An arginine on a short loop between two helical stretches is the most distinctive residue at this site, a long, charged side chain beside a largely hydrophobic patch. The target was an anti-sigma factor antagonist from Planctomycetota, and the binder was a 119-residue nanobody. Everything said here about structures and binding comes from computed predictions rather than measurements.

Target sequence: MVVLELSGDIDLHRSVDLRSSLLETLGEQPAVTVINMREVGFMDSSGLATLVEAMQLSRRYGGQLKLVGISRRVRSIFEISRLDKIFQIYDNEAEALSG

Starting nanobody, numbered sequentially rather than by an antibody scheme: QVKLEESGGGLVQAGRSLRLSCAASEHLSSLFLMGWFRQAPGKERESVAVIVLFINIISYADSVKGRFTISRDNAKKTLYLQMNSLKPEDTAVYYCAAIENIRTLEYSWGQGTQVTVSS

In the starting model, that arginine, target Arg82, hydrogen-bonded to the binder's framework Ser47 and lay against Val50 and Ser59 of CDR2. CDR1 touched target Leu48 and Ser81, while CDR3 covered the helix bearing Ser76, Ile77 and Ile80 and reached the loop around Phe42. Each variant was compared with the parent sequence, meaning the best design up to that point.

The binder was first altered by Leu33→Phe + Ile57→Leu. Its predicted grip on the target was greatly loosened. Leu33 in CDR1 had rested against target Ser81, and Ile57 in CDR2 against target Leu83, but the variant could not be placed with confidence. Both replacements kept the greasy character, so shape may have mattered, though neither could be blamed separately.

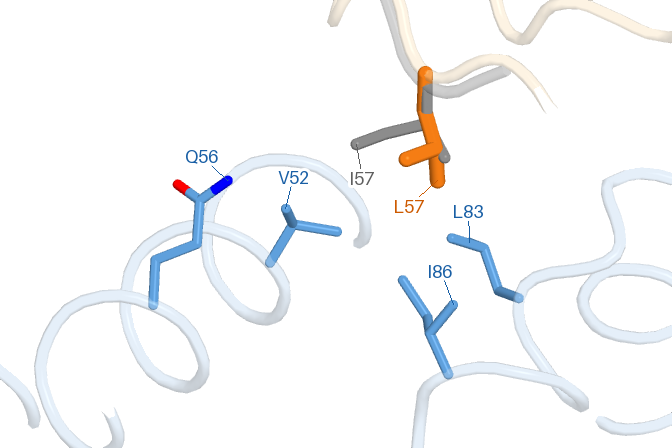
Ile57→Leu near target Val52, Leu83 and Ile86, with the old side chain in gray, the new one in orange and target residues in blue. In every panel, a dashed line is a polar contact in that particular model; the text goes by what most predictions agree on, which may be fewer bonds.

Leu33→Arg rendered the binder far less potent at binding the target in the prediction. No reliable complex emerged. A long, charged side chain plausibly fitted poorly where leucine had met target Ser81, especially with the target's own Arg82 next door.

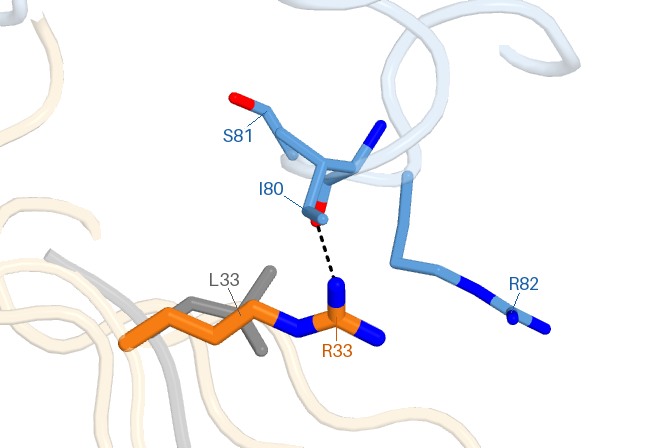
Leu33→Arg with target Ile80, Ser81 and Arg82.

The predicted effect of Phe32→Leu + Phe54→Leu was much weaker binding. The CDR1 ring at 32 had leaned on target Leu48, and the CDR2 ring at 54 on target Ser45 and Ala49. Shrinking both may have left too little surface against that helix, but the pose was too uncertain to tell.

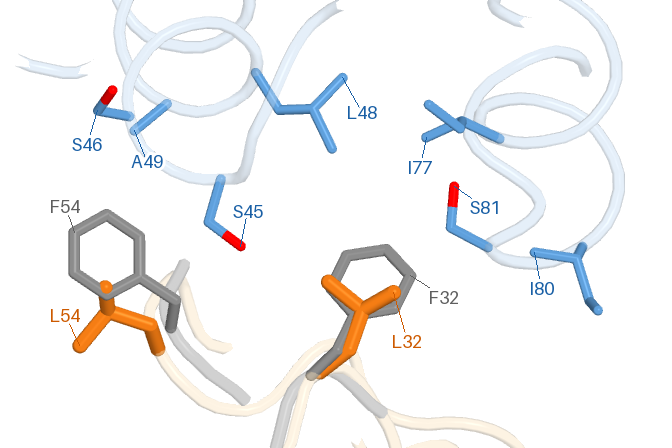
Phe32→Leu + Phe54→Leu overlaid on the parent's pose, with target Ser45, Leu48 and Ala49.

With Phe54→His, the binder's modelled grip stayed about as it was, and the parent sequence was kept. Histidine still lay against target Ser45 but no longer reached Ala49. A smaller, more polar flat ring apparently served about equally well beside that serine.

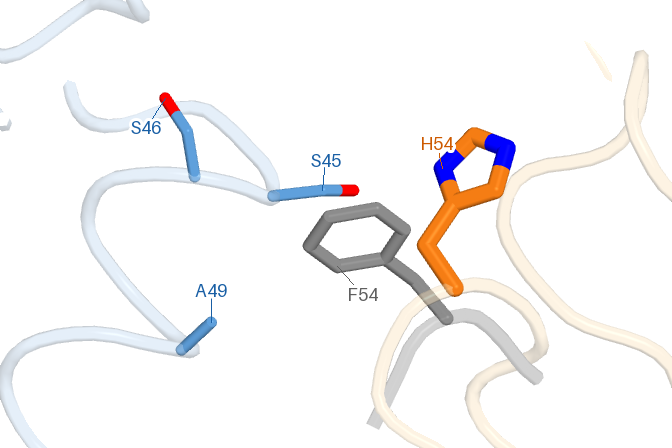
Phe54→His with target Ser45, Ser46 and Ala49.

Phe54→Thr + Arg103→Val made the binder less potent in the prediction. Thr54 hydrogen-bonded to target Ser45 but gave up Ala49, and binder Ile55 now touched Ser45 too. In CDR3, Val103 kept the arginine's contact with target Phe42 and traded a like-charge approach to target Arg73 for a backbone hydrogen bond with it. These gains may not have repaid the loss of two large side chains.

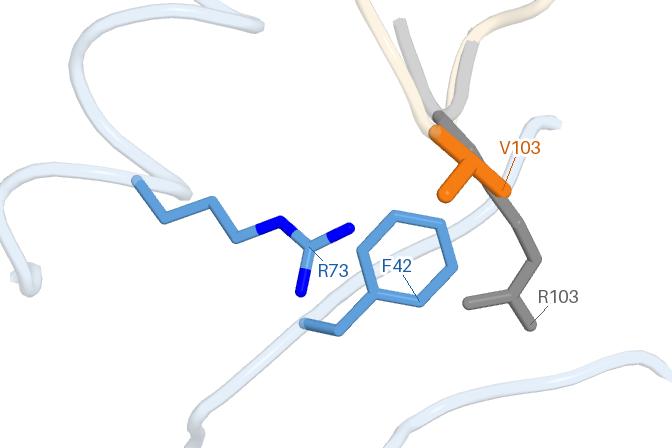
Arg103→Val with target Phe42 and Arg73.

Ile55→Tyr was expected to make binding much weaker. The CDR2 isoleucine had sat against target Ala49, and with tyrosine there was no trustworthy pose. In this parent, the larger ring may have found no comfortable place against the helix.

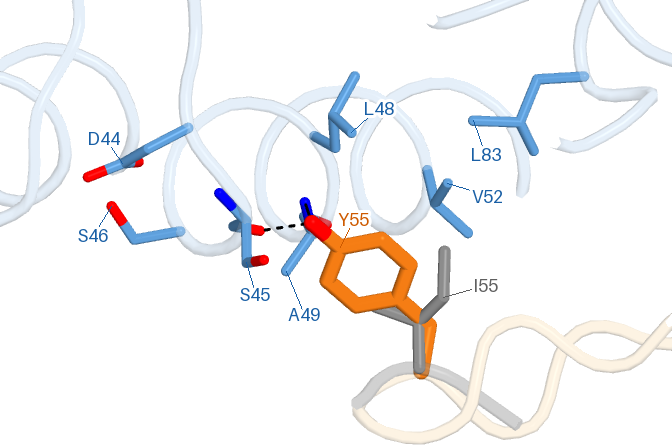
Ile55→Tyr with target Ser45, Ala49, Val52 and Leu83.

The binder was altered by Leu33→Pro, which sharply loosened its computed grip. Where leucine had touched target Ser81, no dependable contacts could be assigned. Proline is shorter, restricts the backbone and lacks an amide hydrogen, so it may also have distorted the end of CDR1.

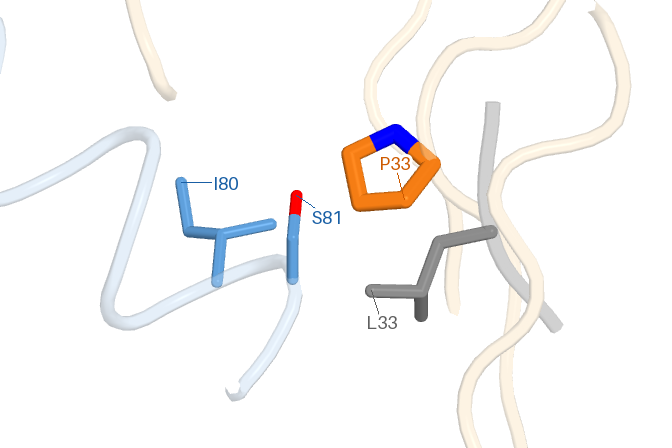
Leu33→Pro with target Ile80 and Ser81.

Arg103→Thr left the binder predicted to be less potent. Threonine still touched target Phe42, and the like-charge approach to Arg73 disappeared. Relieving that repulsion was evidently not enough, perhaps because arginine's long side chain covered more of the target.

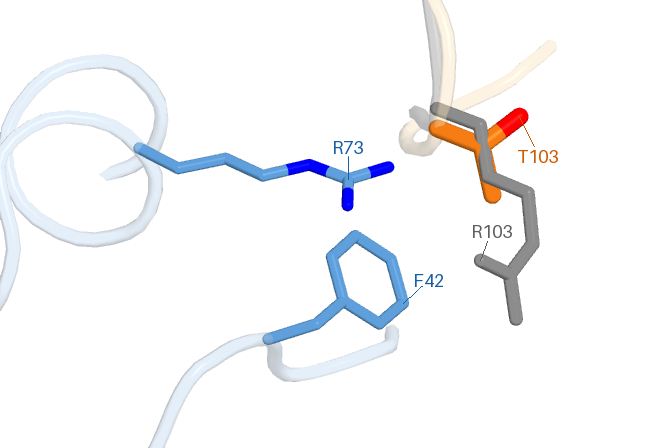
Arg103→Thr with target Phe42 and Arg73.

The computed effect of Leu33→Tyr was far weaker binding. The leucine's contact with target Ser81 gave way to an unsettled pose. Since arginine and proline had also fared badly, the position seemed to need leucine's particular shape, whether for touching the target or for supporting the binder's loops.

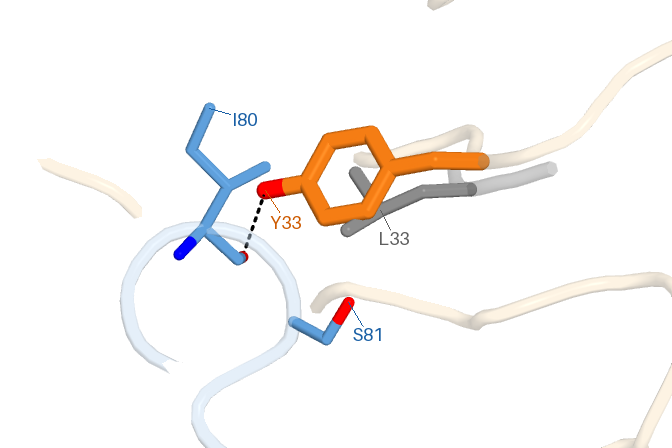
Leu33→Tyr with target Ile80 and Ser81.

After Phe54→Met + Leu105→Gly, the predicted grip was much looser. No convincing complex was found. Phe54 had covered target Ser45 and Ala49, while Leu105 in CDR3 had spanned target Ser76, Ile77 and Ile80. Glycine offers no side chain to those isoleucines, a plausible cause, although the methionine could have contributed.

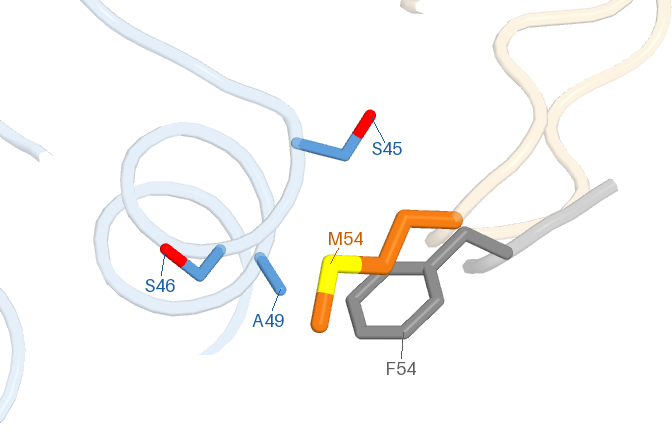
Phe54→Met with target Ser45, Ser46 and Ala49.

Phe54→Trp + Ile55→Lys rendered the modelled binder much less potent. Both original residues had met target Ala49, and the variant had no well-defined placement. Extra bulk at 54, a charge at 55 facing a nonpolar surface, or both might explain it.

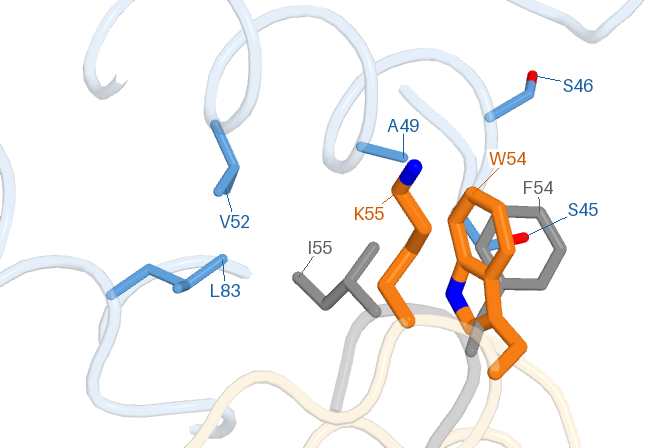
Phe54→Trp + Ile55→Lys with target Ser45, Ala49, Val52 and Leu83.

With Leu33→Ile + Leu105→Lys, binding was expected to become far weaker. Neither the old contact with target Ser81 nor those along Ser76, Ile77 and Ile80 could be confirmed. Isoleucine branches closer to the backbone than leucine, and lysine brought a charge to a greasy patch near target Arg73, so either could have been responsible.

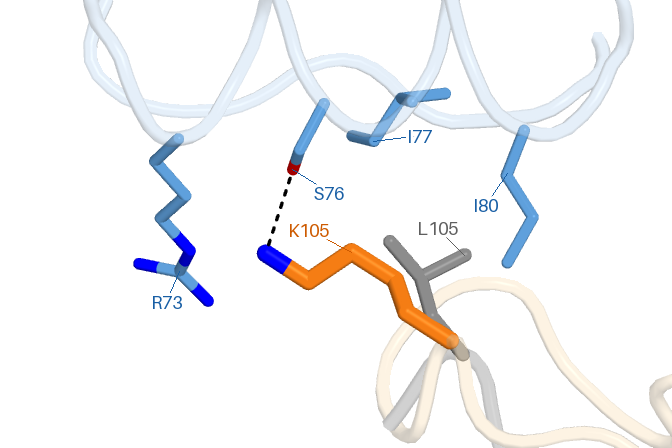
Leu105→Lys with target Arg73, Ser76, Ile77 and Ile80.

The binder was altered by Arg103→Met. Its predicted grip was thereby loosened. Methionine kept target Phe42 and made a backbone hydrogen bond with Arg73 in place of the charge conflict, but binder Ser47 lost its hydrogen bond to target Arg82. That distant loss hinted at a shifted pose, and showed that a tidier local contact need not improve the whole interface.

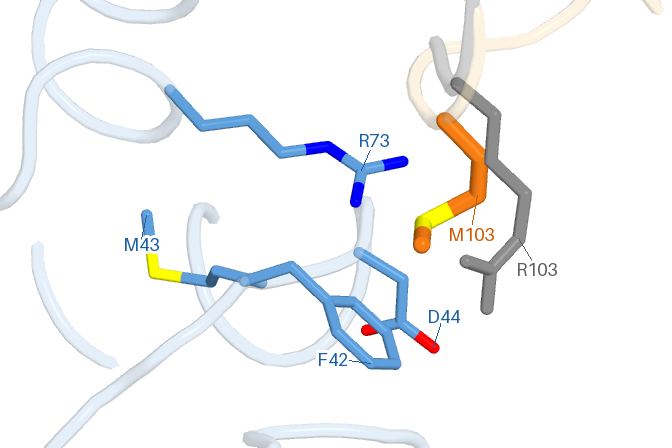
Arg103→Met with target Phe42, Asp44 and Arg73.

Phe32→Met made the binder far less potent in the computation. The ring had rested on target Leu48, whereas the methionine variant gave no credible pose. A flexible hydrophobic chain was apparently no substitute for it.

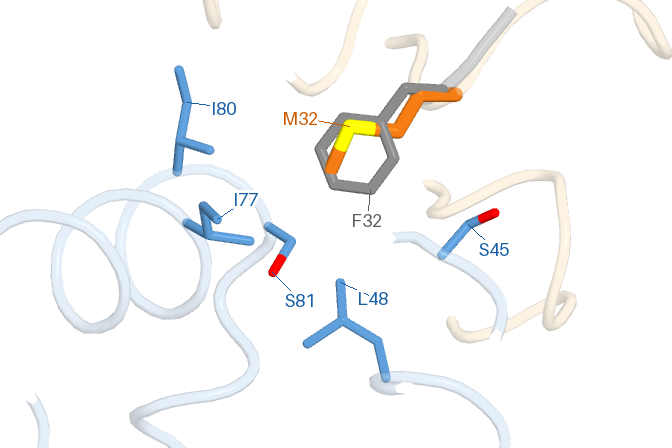
Phe32→Met with target Ser45, Leu48 and Ile77.

The predicted effect of Phe32→Asp + Ser59→Asp was stronger binding, and this variant became the parent sequence. Asp59 stayed against target Arg82 and added packing and a salt bridge with target Lys85, a natural match for that basic edge. Asp32 only grazed target Ser45, but binder Phe54 and Ile102 took over the contact with Leu48. Binder Ile55 reached target Val52, and Arg103 was no longer close to target Arg73. The interface seemed to have resettled, though the credit could not be divided between the replacements.

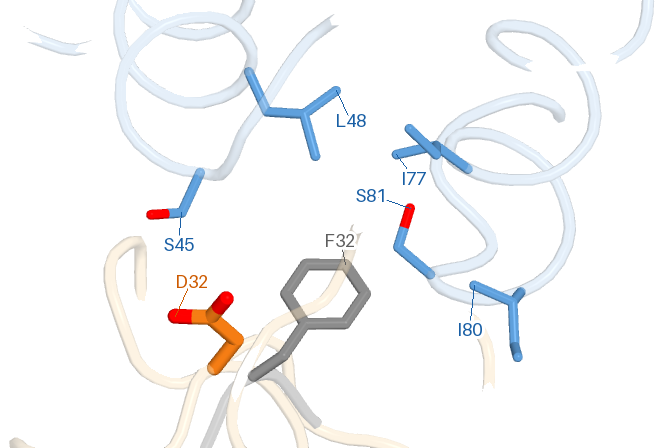
Phe32→Asp with target Ser45, Leu48 and Ile77.

When this new parent was altered by Asp32→Ser, its modelled grip loosened greatly. Serine made no lasting contact with the target. Binder Leu33 left target Ser81, binder Ile55 and Ile57 left target Val52, and the like-charge approach of Arg103 to target Arg73 returned. The aspartate therefore mattered more than its faint contact suggested, perhaps by holding the loops in position, and it was retained.

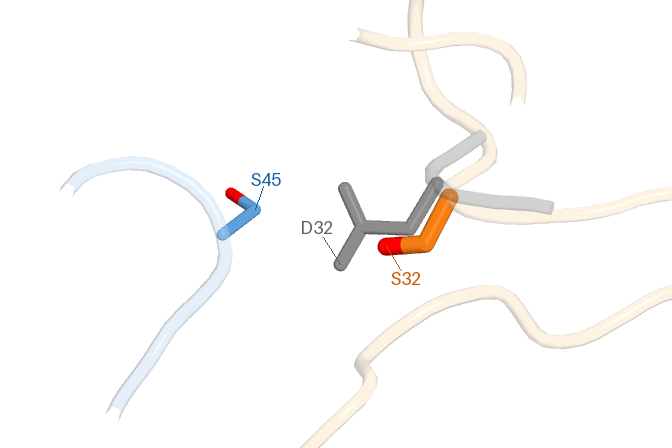
Asp32→Ser with target Ser45.

Ile57→Phe + Arg103→Tyr rendered the binder more potent in the prediction, and both were carried forward. Phe57 gave up target Val52, kept Leu83 and added Arg82 and Ile86. Tyr103 kept target Phe42, gained Asp44 and formed a backbone hydrogen bond with Arg73. Valine and methionine had made such a bond in poorer variants, so broader aromatic packing seemed the likelier benefit, although neither ring was tested alone.

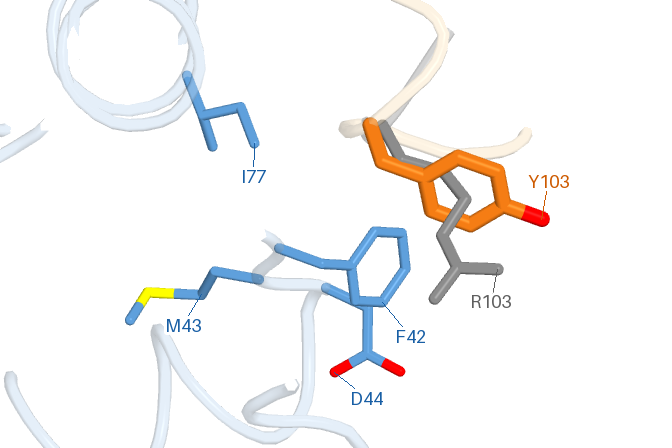
Arg103→Tyr with target Phe42, Met43, Asp44 and Ile77.

Ile55→Tyr, made on this parent, was expected to strengthen binding, and it was kept. Tyrosine left target Ala49, held Val52 and Leu83, reached Ile86 and hydrogen-bonded to the backbone of Ser81 and Arg82. Binder Asp32 gained a hydrogen bond to target Ser45, Phe54 reached Ser81, and Asp59 added a salt bridge with Arg82. Meanwhile, binder Leu33, Phe57 and Ile102 lost target Ser81, Leu83 and Asp44, respectively. The same replacement had been very damaging in the starting sequence, so the intervening changes presumably let the ring settle where its hydroxyl had partners.

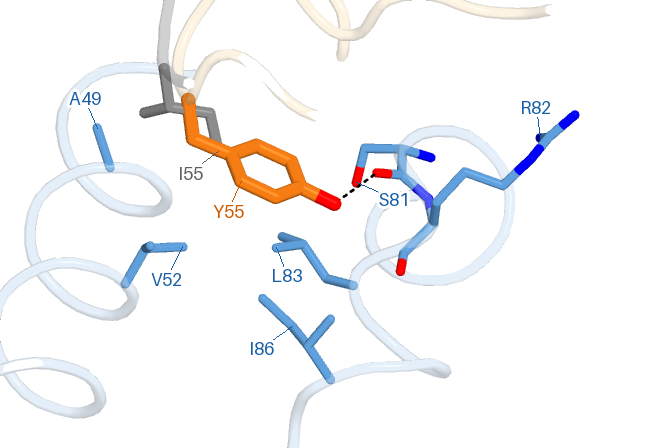
Ile55→Tyr with target Val52, Ser81, Arg82, Leu83 and Ile86.

That variant was the best overall, with a confidently modelled interface and predicted binding far better than at the start. It carried Phe32→Asp + Ile55→Tyr + Ile57→Phe + Ser59→Asp + Arg103→Tyr.

Final sequence: QVKLEESGGGLVQAGRSLRLSCAASEHLSSLDLMGWFRQAPGKERESVAVIVLFYNFIDYADSVKGRFTISRDNAKKTLYLQMNSLKPEDTAVYYCAAIENIYTLEYSWGQGTQVTVSS

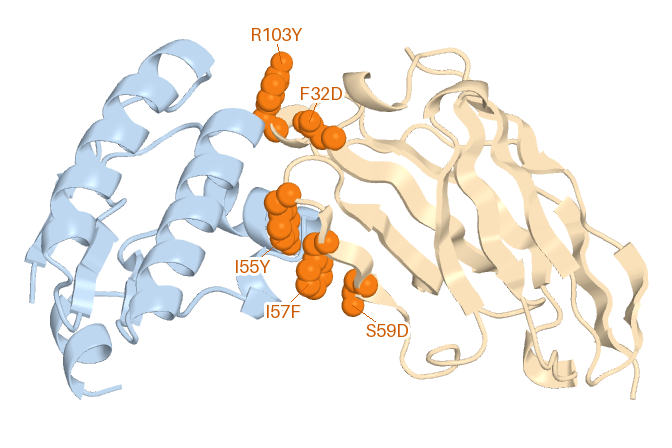
The whole final complex, with the target in pale blue, the binder in pale orange and side chains that differ from the start as orange spheres.

Taken together, the predictions favored a broad nonpolar face with well-placed polar groups around it. In CDR2, that meant a ring at 54 over target Ser45, Leu48 and Ala49, tyrosine at 55 against target Val52, Leu83 and Ile86, and phenylalanine at 57 against Arg82 and Ile86. Aspartate at 59 paired with target Arg82 and Lys85, framework Ser47 also bonded to Arg82, and aspartate at 32 met target Ser45. In CDR3, Ile99, Ile102, Leu105 and Tyr107 covered the helix around target Ile80, with tyrosine at 103 against Phe42 and Asp44.

The predictions disfavored methionine or serine at 32, threonine or methionine at 103, and every replacement tried at Leu33, even though that leucine ended without a direct target contact. Variants with glycine or lysine at 105, or lysine at 55, also fared badly, though always alongside a second replacement. Tyrosine at 55 was favored only once the replacements at 32, 57, 59 and 103 were in place, so it is best treated as part of that set.